# Recognition of ribosomal protein uL6 by an antibody Fv

The target is an alpha-beta domain from uL6, a protein of the bacterial large ribosomal subunit.

Target sequence: MSKIGKRPIKLVQDVKVAFNNRVLEVKGPKGSLSSRHIGIDLVIDNETLSVIPSNEGSTKTALIGTTWKLINNMIHGVSQGFQKQLNLVGVGF

Starting antibody Fv: VH: EVKLQESGAELVKPGASVKLSCKASGYTFTDYFIDWVKQRPGQGLEWIGNIDPETGEINYNEKFKNKATLTVDTSSSTAYMQLSSLTSDDSAVYYCARRVRFAGPGSGKALDFWGQGTSVTVSS VL: DIVMTQSQKFMSTSVGDRVSITCKASQNVYPDLSWYQQKPGKSPKPLIYWGTRRHTGVPDRFTGSRSGTDFTLTISNVQSEDLADYFCEQSRNQPFTFGAGTKLELK

Modelled complex:
Amino acid sequence: MSKIGKRPIKLVQDVKVAFNNRVLEVKGPKGSLSSRHIGIDLVIDNETLSVIPSNEGSTKTALIGTTWKLINNMIHGVSQGFQKQLNLVGVGF
Amino acid sequence: EVKLQESGAELVKPGASVKLSCKASGYTFTDYFIDWVKQRPGQGLEWIGNIDPETGEINYNEKFKNKATLTVDTSSSTAYMQLSSLTSDDSAVYYCARRVRFAGPGSGKALDFWGQGTSVTVSS
Amino acid sequence: DIVMTQSQKFMSTSVGDRVSITCKASQNVYPDLSWYQQKPGKSPKPLIYWGTRRHTGVPDRFTGSRSGTDFTLTISNVQSEDLADYFCEQSRNQPFTFGAGTKLELK
């Protein structure tokens, strides 16, 4: 657990994540979601994902909490599904 | 069976260019970055850069940005590296290797499969 | 650039011994630390990812450990086929960087 972070998020079976160039991609049986994260770092270790302060500067505690909740919801969505809601919200362009 | 098959040894003159290839098989080509690594005789490993075959995103080590050009052909599952303006310092073995795009249970960001290496010798 | 320091360039050992190869990062790279084995004339082969986890097919005698920015590859019960160069790599921040390597020799 980080000093000021939330508890690690468990990566459930068949959920994979990629965090490259500040873009998180979450892939699971129900689909894929992505989001951009600046000012935090992500650590994938021992089948968990942790949201931690950025190495390069100060990180606001509220940003860690907000980011944690968003990512947890993304993992749940690609695993359990947002089927109706994903159709309404995920049509971005 | 996962395999990265690199092109054959190159003997080239200073100032020339060479294009090395890395043909992937046995896995979904677009699920992995292709990284390129330089090894000079008796020296360690230097990361040149990588390319994401899914998006075309390229990441270069700044040291090699004016030396190497990375490309992919997804239809043939082949990655390429062109080395330009060759000098004796470019004489080395060059590896391609794959790195997962997606991490999760049992899958970390190591270079898990490597090509056999391509020897490039620059001589006048 | 993150510097990965393997201070021991050579190590001599005997079959059955325990050896530890160290790698120090110039800043935090956890958990994105990997270990590779390279035998003469061969390409590198992965041993450890996430600093501590063995790749598929890697014998149990290879273990990875971490203390802060210090990483250790331990080989228990050394076998003759373990003669090789061992490299650490950080893949946390670009450019990704390797240690200079440690050559394991049997006496």

Residues are numbered sequentially along each chain, not by an antibody scheme. H: and L: mark the heavy and light chains, and unprefixed residues belong to the target. All structures and outcomes here are computed predictions, untested by experiment.

The site spans several beta strands and adjoining loops. In CDR-H3, H:Phe102 lies across Lys16, Val17, Ala18, Glu25 and Lys27, H:Arg101 forms a salt bridge with Glu25, and H:Ala103 pairs backbone to backbone with Val17. Other heavy-chain loops reach Asn20 and Asn21, while the light chain meets the stretch from Asp41 to Asp45.

## H:Asn59Lys, H:Phe102Trp

In this model, changing H:asparagine 59 to lysine and H:phenylalanine 102 to tryptophan appears to leave binding about the same. The indole covers the same residues as the phenyl ring, and H:Lys59 only grazes Asn21, as asparagine does. The starting Fv remains the parent sequence, on which the next design is built.

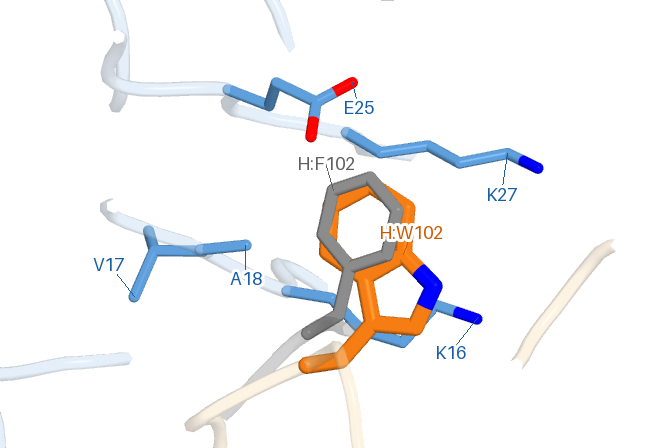
H:phenylalanine 102 (gray) to tryptophan (orange), with target residues including Lys16, Ala18 and Lys27 in blue. Throughout, dashed lines are the polar contacts of just the one model drawn; the text follows the consensus of the predictions, so the two can differ.

## H:Phe102Trp, H:Gly104Tyr, H:Lys109Gln

Introduced into the parent sequence, H:phenylalanine 102 to tryptophan, H:glycine 104 to tyrosine and H:lysine 109 to glutamine produce a predicted loss in binding. The complex cannot be modelled reliably. Tyrosine may crowd the space near Leu11 and Lys16, though its effect is not isolated.

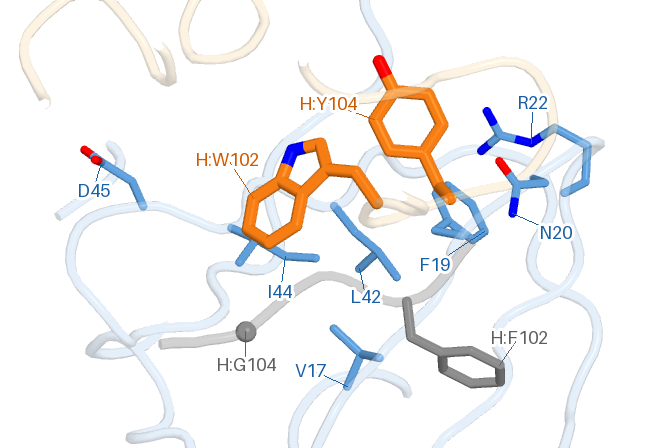
H:Phe102Trp and H:Gly104Tyr overlaid on the parent pose, with Val17, Phe19 and Ile44.

## H:Phe33Glu, L:Tyr30Leu

The variant with H:phenylalanine 33 to glutamate and L:tyrosine 30 to leucine is expected to bind less strongly. Its placement is uncertain, but it gives up two aromatic residues, one resting on Asn20 and the other hydrogen bonded to Asp45.

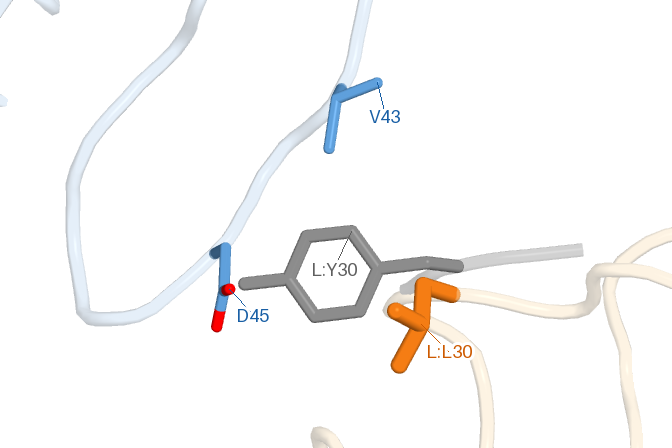
L:Tyr30Leu beside Val43 and Asp45.

## H:Phe102Trp, H:Gly104Ser, H:Pro105Glu

Changing H:phenylalanine 102 to tryptophan, H:glycine 104 to serine and H:proline 105 to glutamate renders the modelled binder far more potent. Where glycine hardly meets the target, H:Ser104 hydrogen bonds to the Val17 backbone through both main chain and hydroxyl. H:Glu105 lies against Lys16, whereas proline meets Glu47, and H:Trp102 keeps the aromatic footprint.

An exposed strand offers unpaired backbone groups, and satisfying them plausibly contributes, although the replacements share the credit. This design becomes the parent sequence.

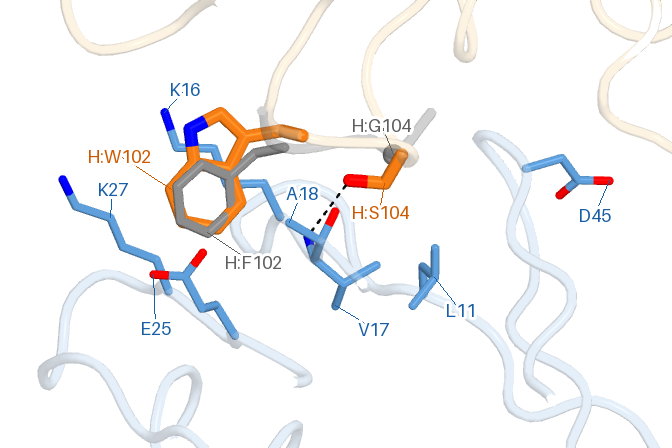
H:Phe102Trp and H:Gly104Ser with Leu11, Lys16, Val17 and Lys27.

## H:Ser104Tyr, H:Lys109Asn

The variant with H:serine 104 to tyrosine and H:lysine 109 to asparagine is predicted to be a far weaker binder than the parent sequence. No dependable pose emerges. The original side chains bond to the backbones of Val17 and Phe19, and a bulky phenol and a short amide may be unable to do likewise.

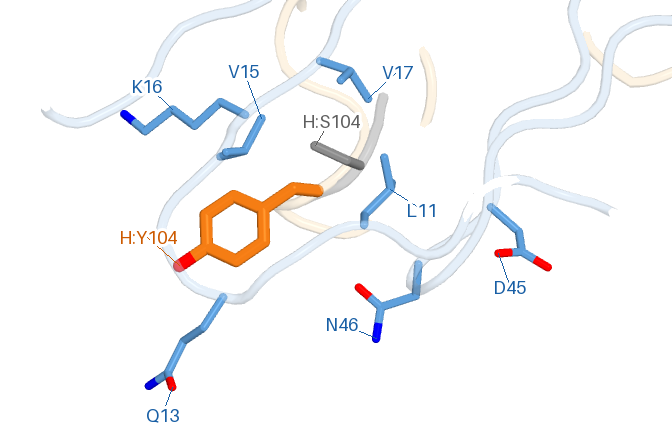
H:Ser104Tyr near Leu11, Val15, Val17 and Asn46.

## H:Glu57Thr, H:Ser104Asn, H:Lys109Tyr

In this model, H:glutamate 57 to threonine, H:serine 104 to asparagine and H:lysine 109 to tyrosine appear to leave the binder no better or worse. H:Asn104 bonds to the backbones of Val15 and Val17, H:Tyr109 rests on Asn20, and H:Glu105 gains a salt bridge to Lys16. Lost hydrogen bonds to Asn21 may offset these contacts. The parent sequence stays.

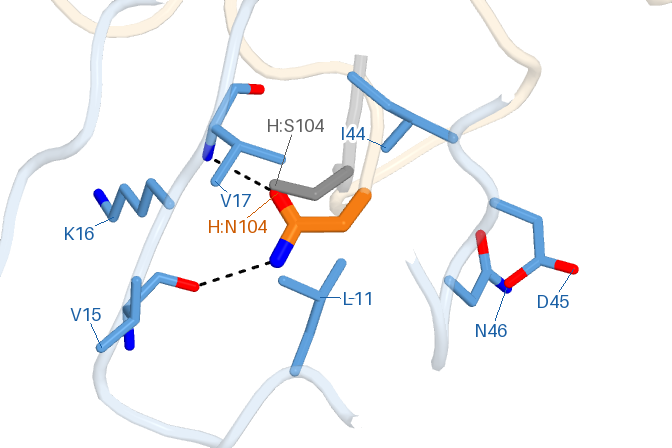
H:Ser104Asn among Leu11, Val15, Val17 and Asn46.

## L:Trp50Phe, L:Arg92Trp

Introduced together, L:tryptophan 50 to phenylalanine and L:arginine 92 to tryptophan produce a computed gain in binding. L:Phe50 preserves the packing against Asp45 and Asn46. L:Trp92 gives up arginine's salt bridge to Asp41 and hydrogen bond to the Leu42 backbone, and instead spreads over Asp41, Leu42 and Val43. Covering this partly nonpolar strand may be worth more than an ion pair that competes with water. Both replacements are carried forward.

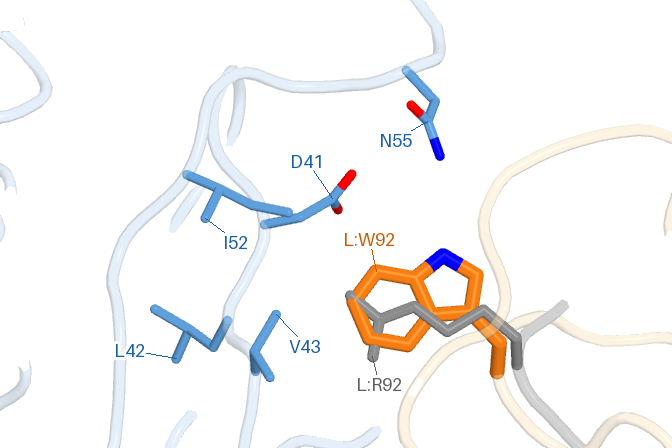
L:Arg92Trp with Asp41, Leu42 and Val43.

## H:Trp102Gln, H:Ala103Met

The variant with H:tryptophan 102 to glutamine and H:alanine 103 to methionine is expected to bind far less strongly, and its pose is unresolved. Glutamine lacks the broad face that covers Ala18 and the neighbouring lysines, while methionine may fit poorly where alanine meets Ile44.

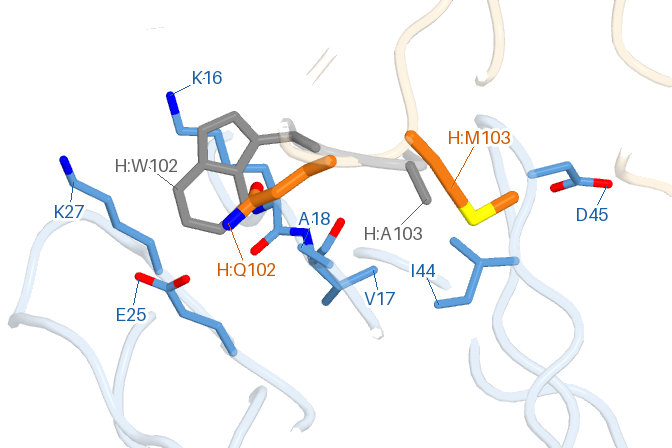
H:Trp102Gln and H:Ala103Met overlaid on the parent pose, with Lys16, Ala18, Lys27 and Ile44.

## H:Val100His, L:Arg53Lys

Changing H:valine 100 to histidine and L:arginine 53 to lysine renders the binder more potent in the prediction. The contacts do not explain this: neither new residue engages the target consistently, and arginine's hydrogen bond to Asn46 and salt bridge to Glu47 disappear. Both replacements enter the parent sequence.

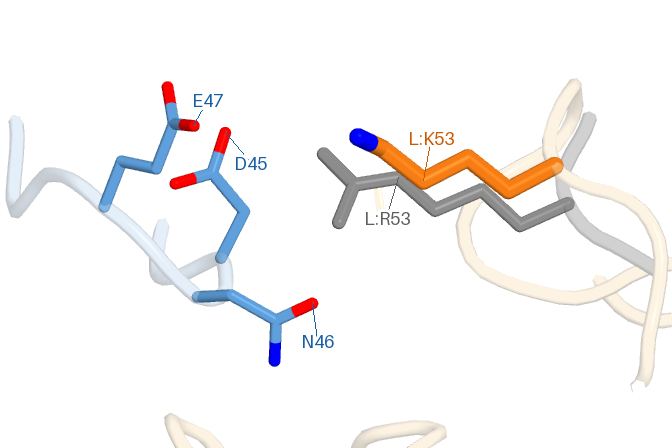
L:Arg53Lys with Asp45, Asn46 and Glu47.

## H:Ser104Arg, L:Gln27His

The variant with H:serine 104 to arginine and L:glutamine 27 to histidine is modelled as a much weaker binder than its parent. Arginine reaches the backbones of Leu11, Val12, Val15 and Asn46 but forfeits serine's bonds to Val17, and histidine loses glutamine's bond to Asn55. The new hydrogen bonds seem a poor exchange for those lost.

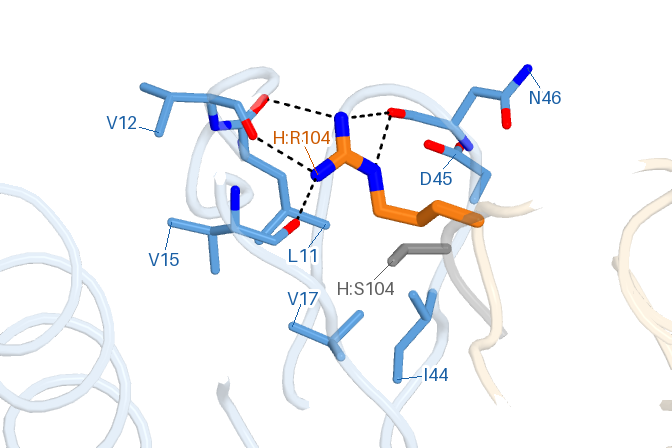
H:Ser104Arg among Leu11, Val12, Val15, Val17 and Asn46.

## H:Asn59Glu, H:Ala103Ile, L:Phe50Gly

In this model, H:asparagine 59 to glutamate, H:alanine 103 to isoleucine and L:phenylalanine 50 to glycine appear to leave binding far worse. H:Glu59 still bonds to Asn21. H:Ile103 packs more widely, but neighbouring H:Ser104 loses its main-chain bonds to Val17 and Asn46, suggesting a displaced loop. L:Gly50 also lacks the ring that covers Asp45 and Asn46.

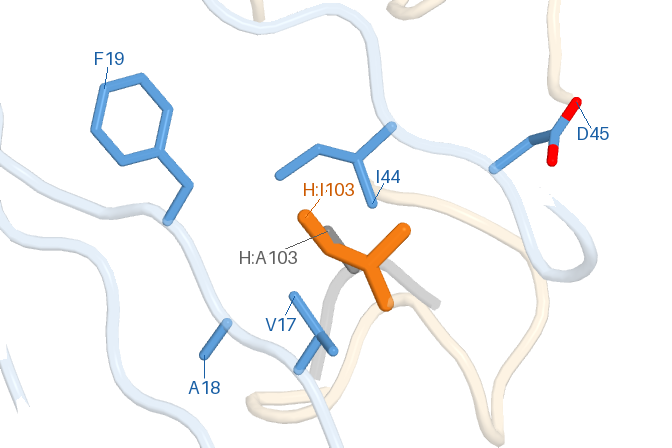
H:Ala103Ile with Val17, Ala18, Ile44 and Asp45.

## H:Phe33Tyr, L:Ser91Asn, L:Trp92Tyr

Introduced into the parent sequence, H:phenylalanine 33 to tyrosine, L:serine 91 to asparagine and L:tryptophan 92 to tyrosine produce a predicted loss in binding. H:Tyr33 bonds to Asn20, and L:Asn91 makes no lasting contact. L:Tyr92 exchanges the indole's packing for hydrogen bonds to Asp41 and Asn55, which may yield little once the cost of shedding water is paid.

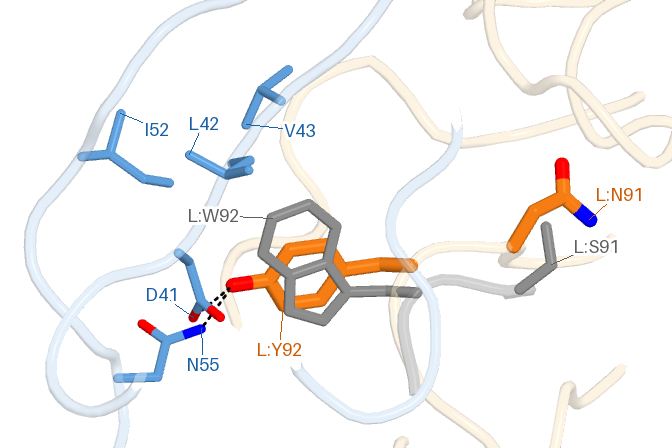
L:Trp92Tyr and L:Ser91Asn with Asp41, Val43 and Asn55.

## H:Glu105Tyr, L:Pro31Asn, L:Trp92Tyr

The variant with H:glutamate 105 to tyrosine, L:proline 31 to asparagine and L:tryptophan 92 to tyrosine is expected to bind much less strongly. H:Tyr105 still lies against Lys16, but both light-chain replacements withdraw packing from Val43. Polar groups are likely poor substitutes beside this hydrocarbon side chain.

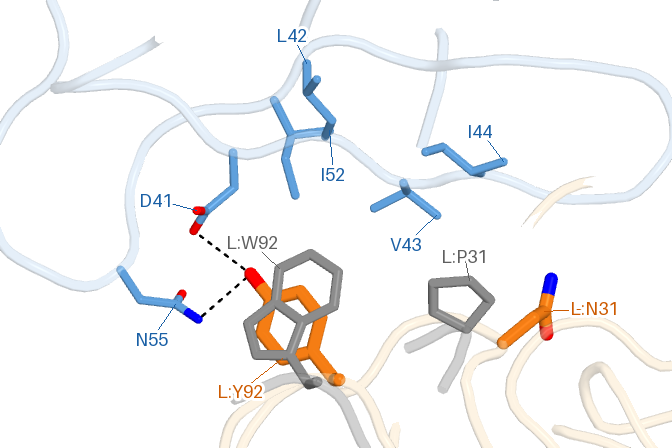
L:Trp92Tyr and L:Pro31Asn with Asp41, Val43 and Asn55.

## H:Arg101Asn, H:Ser104Tyr

Changing H:arginine 101 to asparagine and H:serine 104 to tyrosine renders the modelled binder far less potent. Neutral asparagine cannot form the salt bridge to Glu25. As in both earlier designs with H:Tyr104, the Fv cannot be placed reliably, which casts suspicion on the tyrosine too.

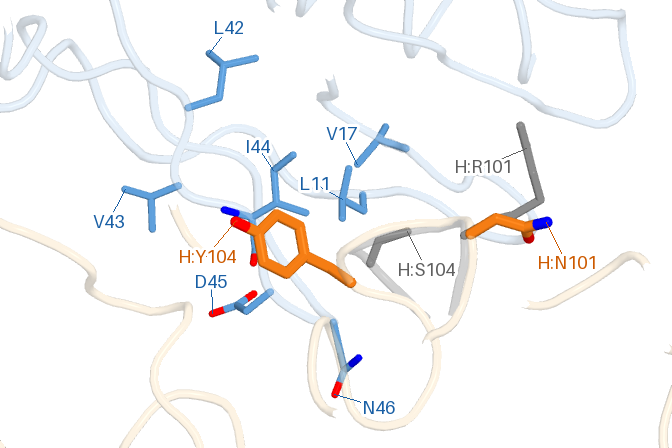
H:Ser104Tyr and H:Arg101Asn overlaid on the parent pose, with Leu11, Val17 and Ile44.

## H:Trp102Leu, L:Pro31Asn

The variant with H:tryptophan 102 to leucine and L:proline 31 to asparagine is computed to be a weaker binder than its parent. Leucine retains Lys16, Val17 and Lys27 but no longer covers Ala18 or Glu25, so breadth may matter as well as hydrophobicity. L:Asn31 again loses contact with Val43.

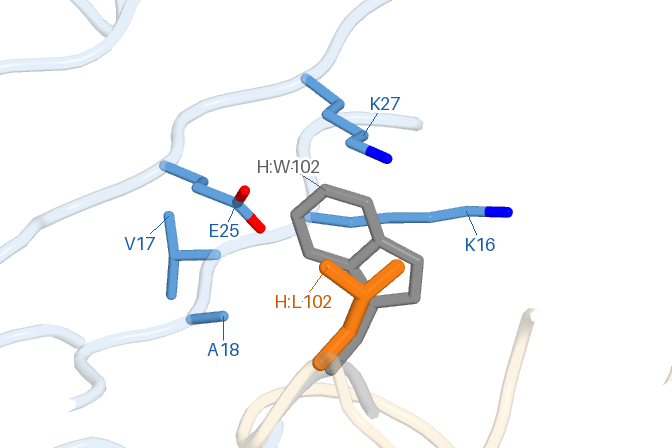
H:Trp102Leu with Lys16, Val17, Ala18, Glu25 and Lys27.

## H:Ser104Gly, L:Asn28Tyr, L:Tyr30Phe

In this model, H:serine 104 to glycine, L:asparagine 28 to tyrosine and L:tyrosine 30 to phenylalanine appear to leave binding far worse. H:Gly104 keeps the bond to Asn46 but loses those to Val17, consistent with a role for serine in strand pairing. L:Tyr28 trades a bond to Asn55 for contact with Ile52, and L:Phe30 only brushes Val43.

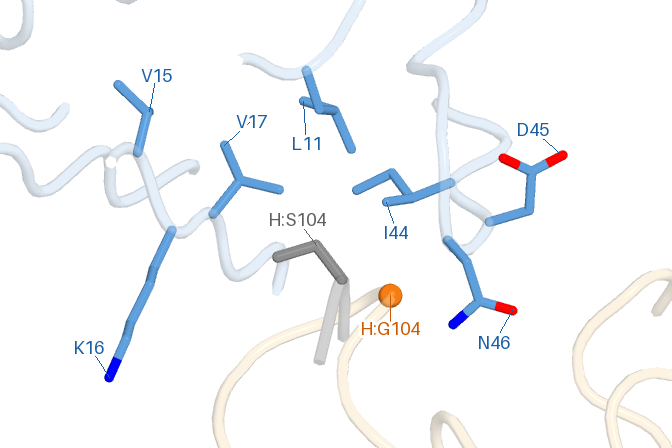
H:Ser104Gly near Lys16, Val17 and Asn46.

## H:Gly106Asp, L:Tyr30Ile

Introduced together, H:glycine 106 to aspartate and L:tyrosine 30 to isoleucine produce a large predicted loss in binding. H:Asp106 loses the main-chain bond to Asn46, perhaps because the loop needs glycine's flexibility or because this target segment is already acidic. L:Ile30 scarcely reaches Val43, and L:Trp92 loses contact with Leu42.

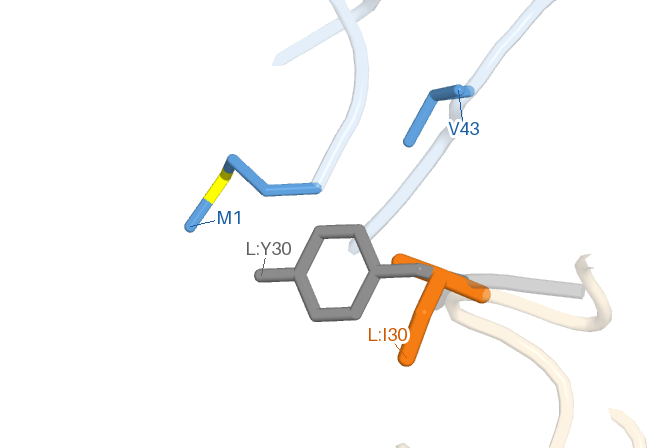
L:Tyr30Ile with Met1 and Val43.

## H:Arg101Phe, H:Trp102Gln, L:Phe50Leu

The variant with H:arginine 101 to phenylalanine, H:tryptophan 102 to glutamine and L:phenylalanine 50 to leucine is expected to bind far less strongly. It removes the charged partner of Glu25 along with rings from both chains. Without a trustworthy pose, the new contacts are unknown.

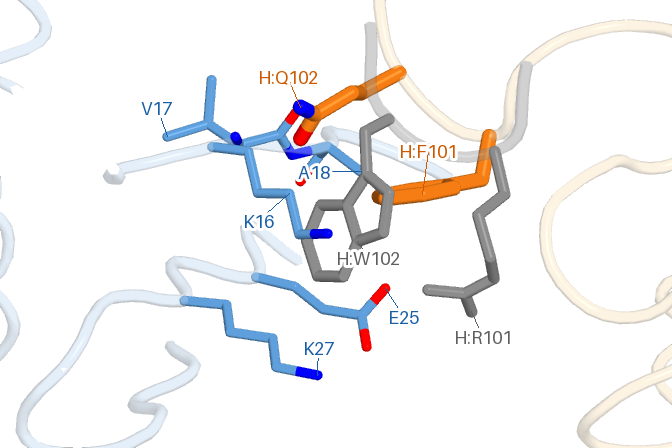
H:Trp102Gln and H:Arg101Phe overlaid on the parent pose, with Lys16, Glu25 and Lys27.

## The resulting Fv

The best design carries H:His100, H:Trp102, H:Ser104, H:Glu105, L:Phe50, L:Lys53 and L:Trp92. It is predicted to bind far better than the starting Fv, and its interface is modelled with confidence.

Final sequence: VH: EVKLQESGAELVKPGASVKLSCKASGYTFTDYFIDWVKQRPGQGLEWIGNIDPETGEINYNEKFKNKATLTVDTSSSTAYMQLSSLTSDDSAVYYCARRHRWASEGSGKALDFWGQGTSVTVSS VL: DIVMTQSQKFMSTSVGDRVSITCKASQNVYPDLSWYQQKPGKSPKPLIYFGTKRHTGVPDRFTGSRSGTDFTLTISNVQSEDLADYFCEQSWNQPFTFGAGTKLELK

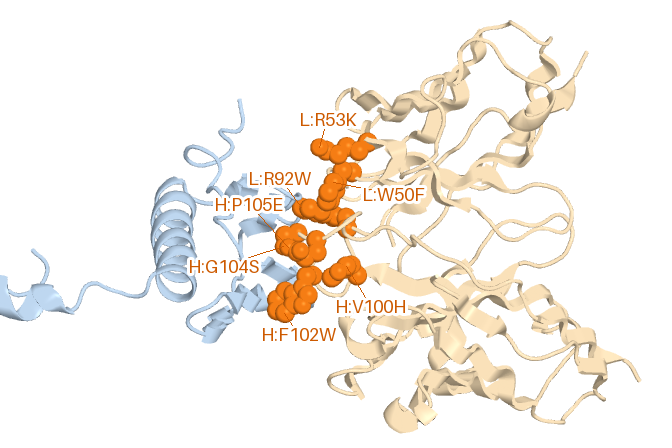
The final complex, with the target pale blue, the binder pale orange and side chains that differ from the start as orange spheres.

## What the target wants from a binder

The predictions favor a CDR-H3 that pairs with the target backbone at Val17, through a small H:Ala103 and a compact hydrogen-bonding residue beside it, H:Ser104 or possibly asparagine. A broad aromatic such as H:Trp102 covers the adjoining strands, although tryptophan shows no clear advantage over phenylalanine. H:Arg101 complements Glu25, H:Glu105 lies against Lys16, and H:Gly106 offers its backbone to Asn46.

In the light chain, they favor rings packed against the target: L:Trp92, L:Tyr30 and L:Pro31 around Val43, and L:Phe50 over Asp45 and Asn46.

Every design changes several residues, so these preferences are inferences. They argue against bulky replacements for H:Ala103 or H:Ser104, reverting that serine to glycine, removing the ring of H:Trp102 or the charge of H:Arg101, and trading packing around Val43 for surface hydrogen bonds.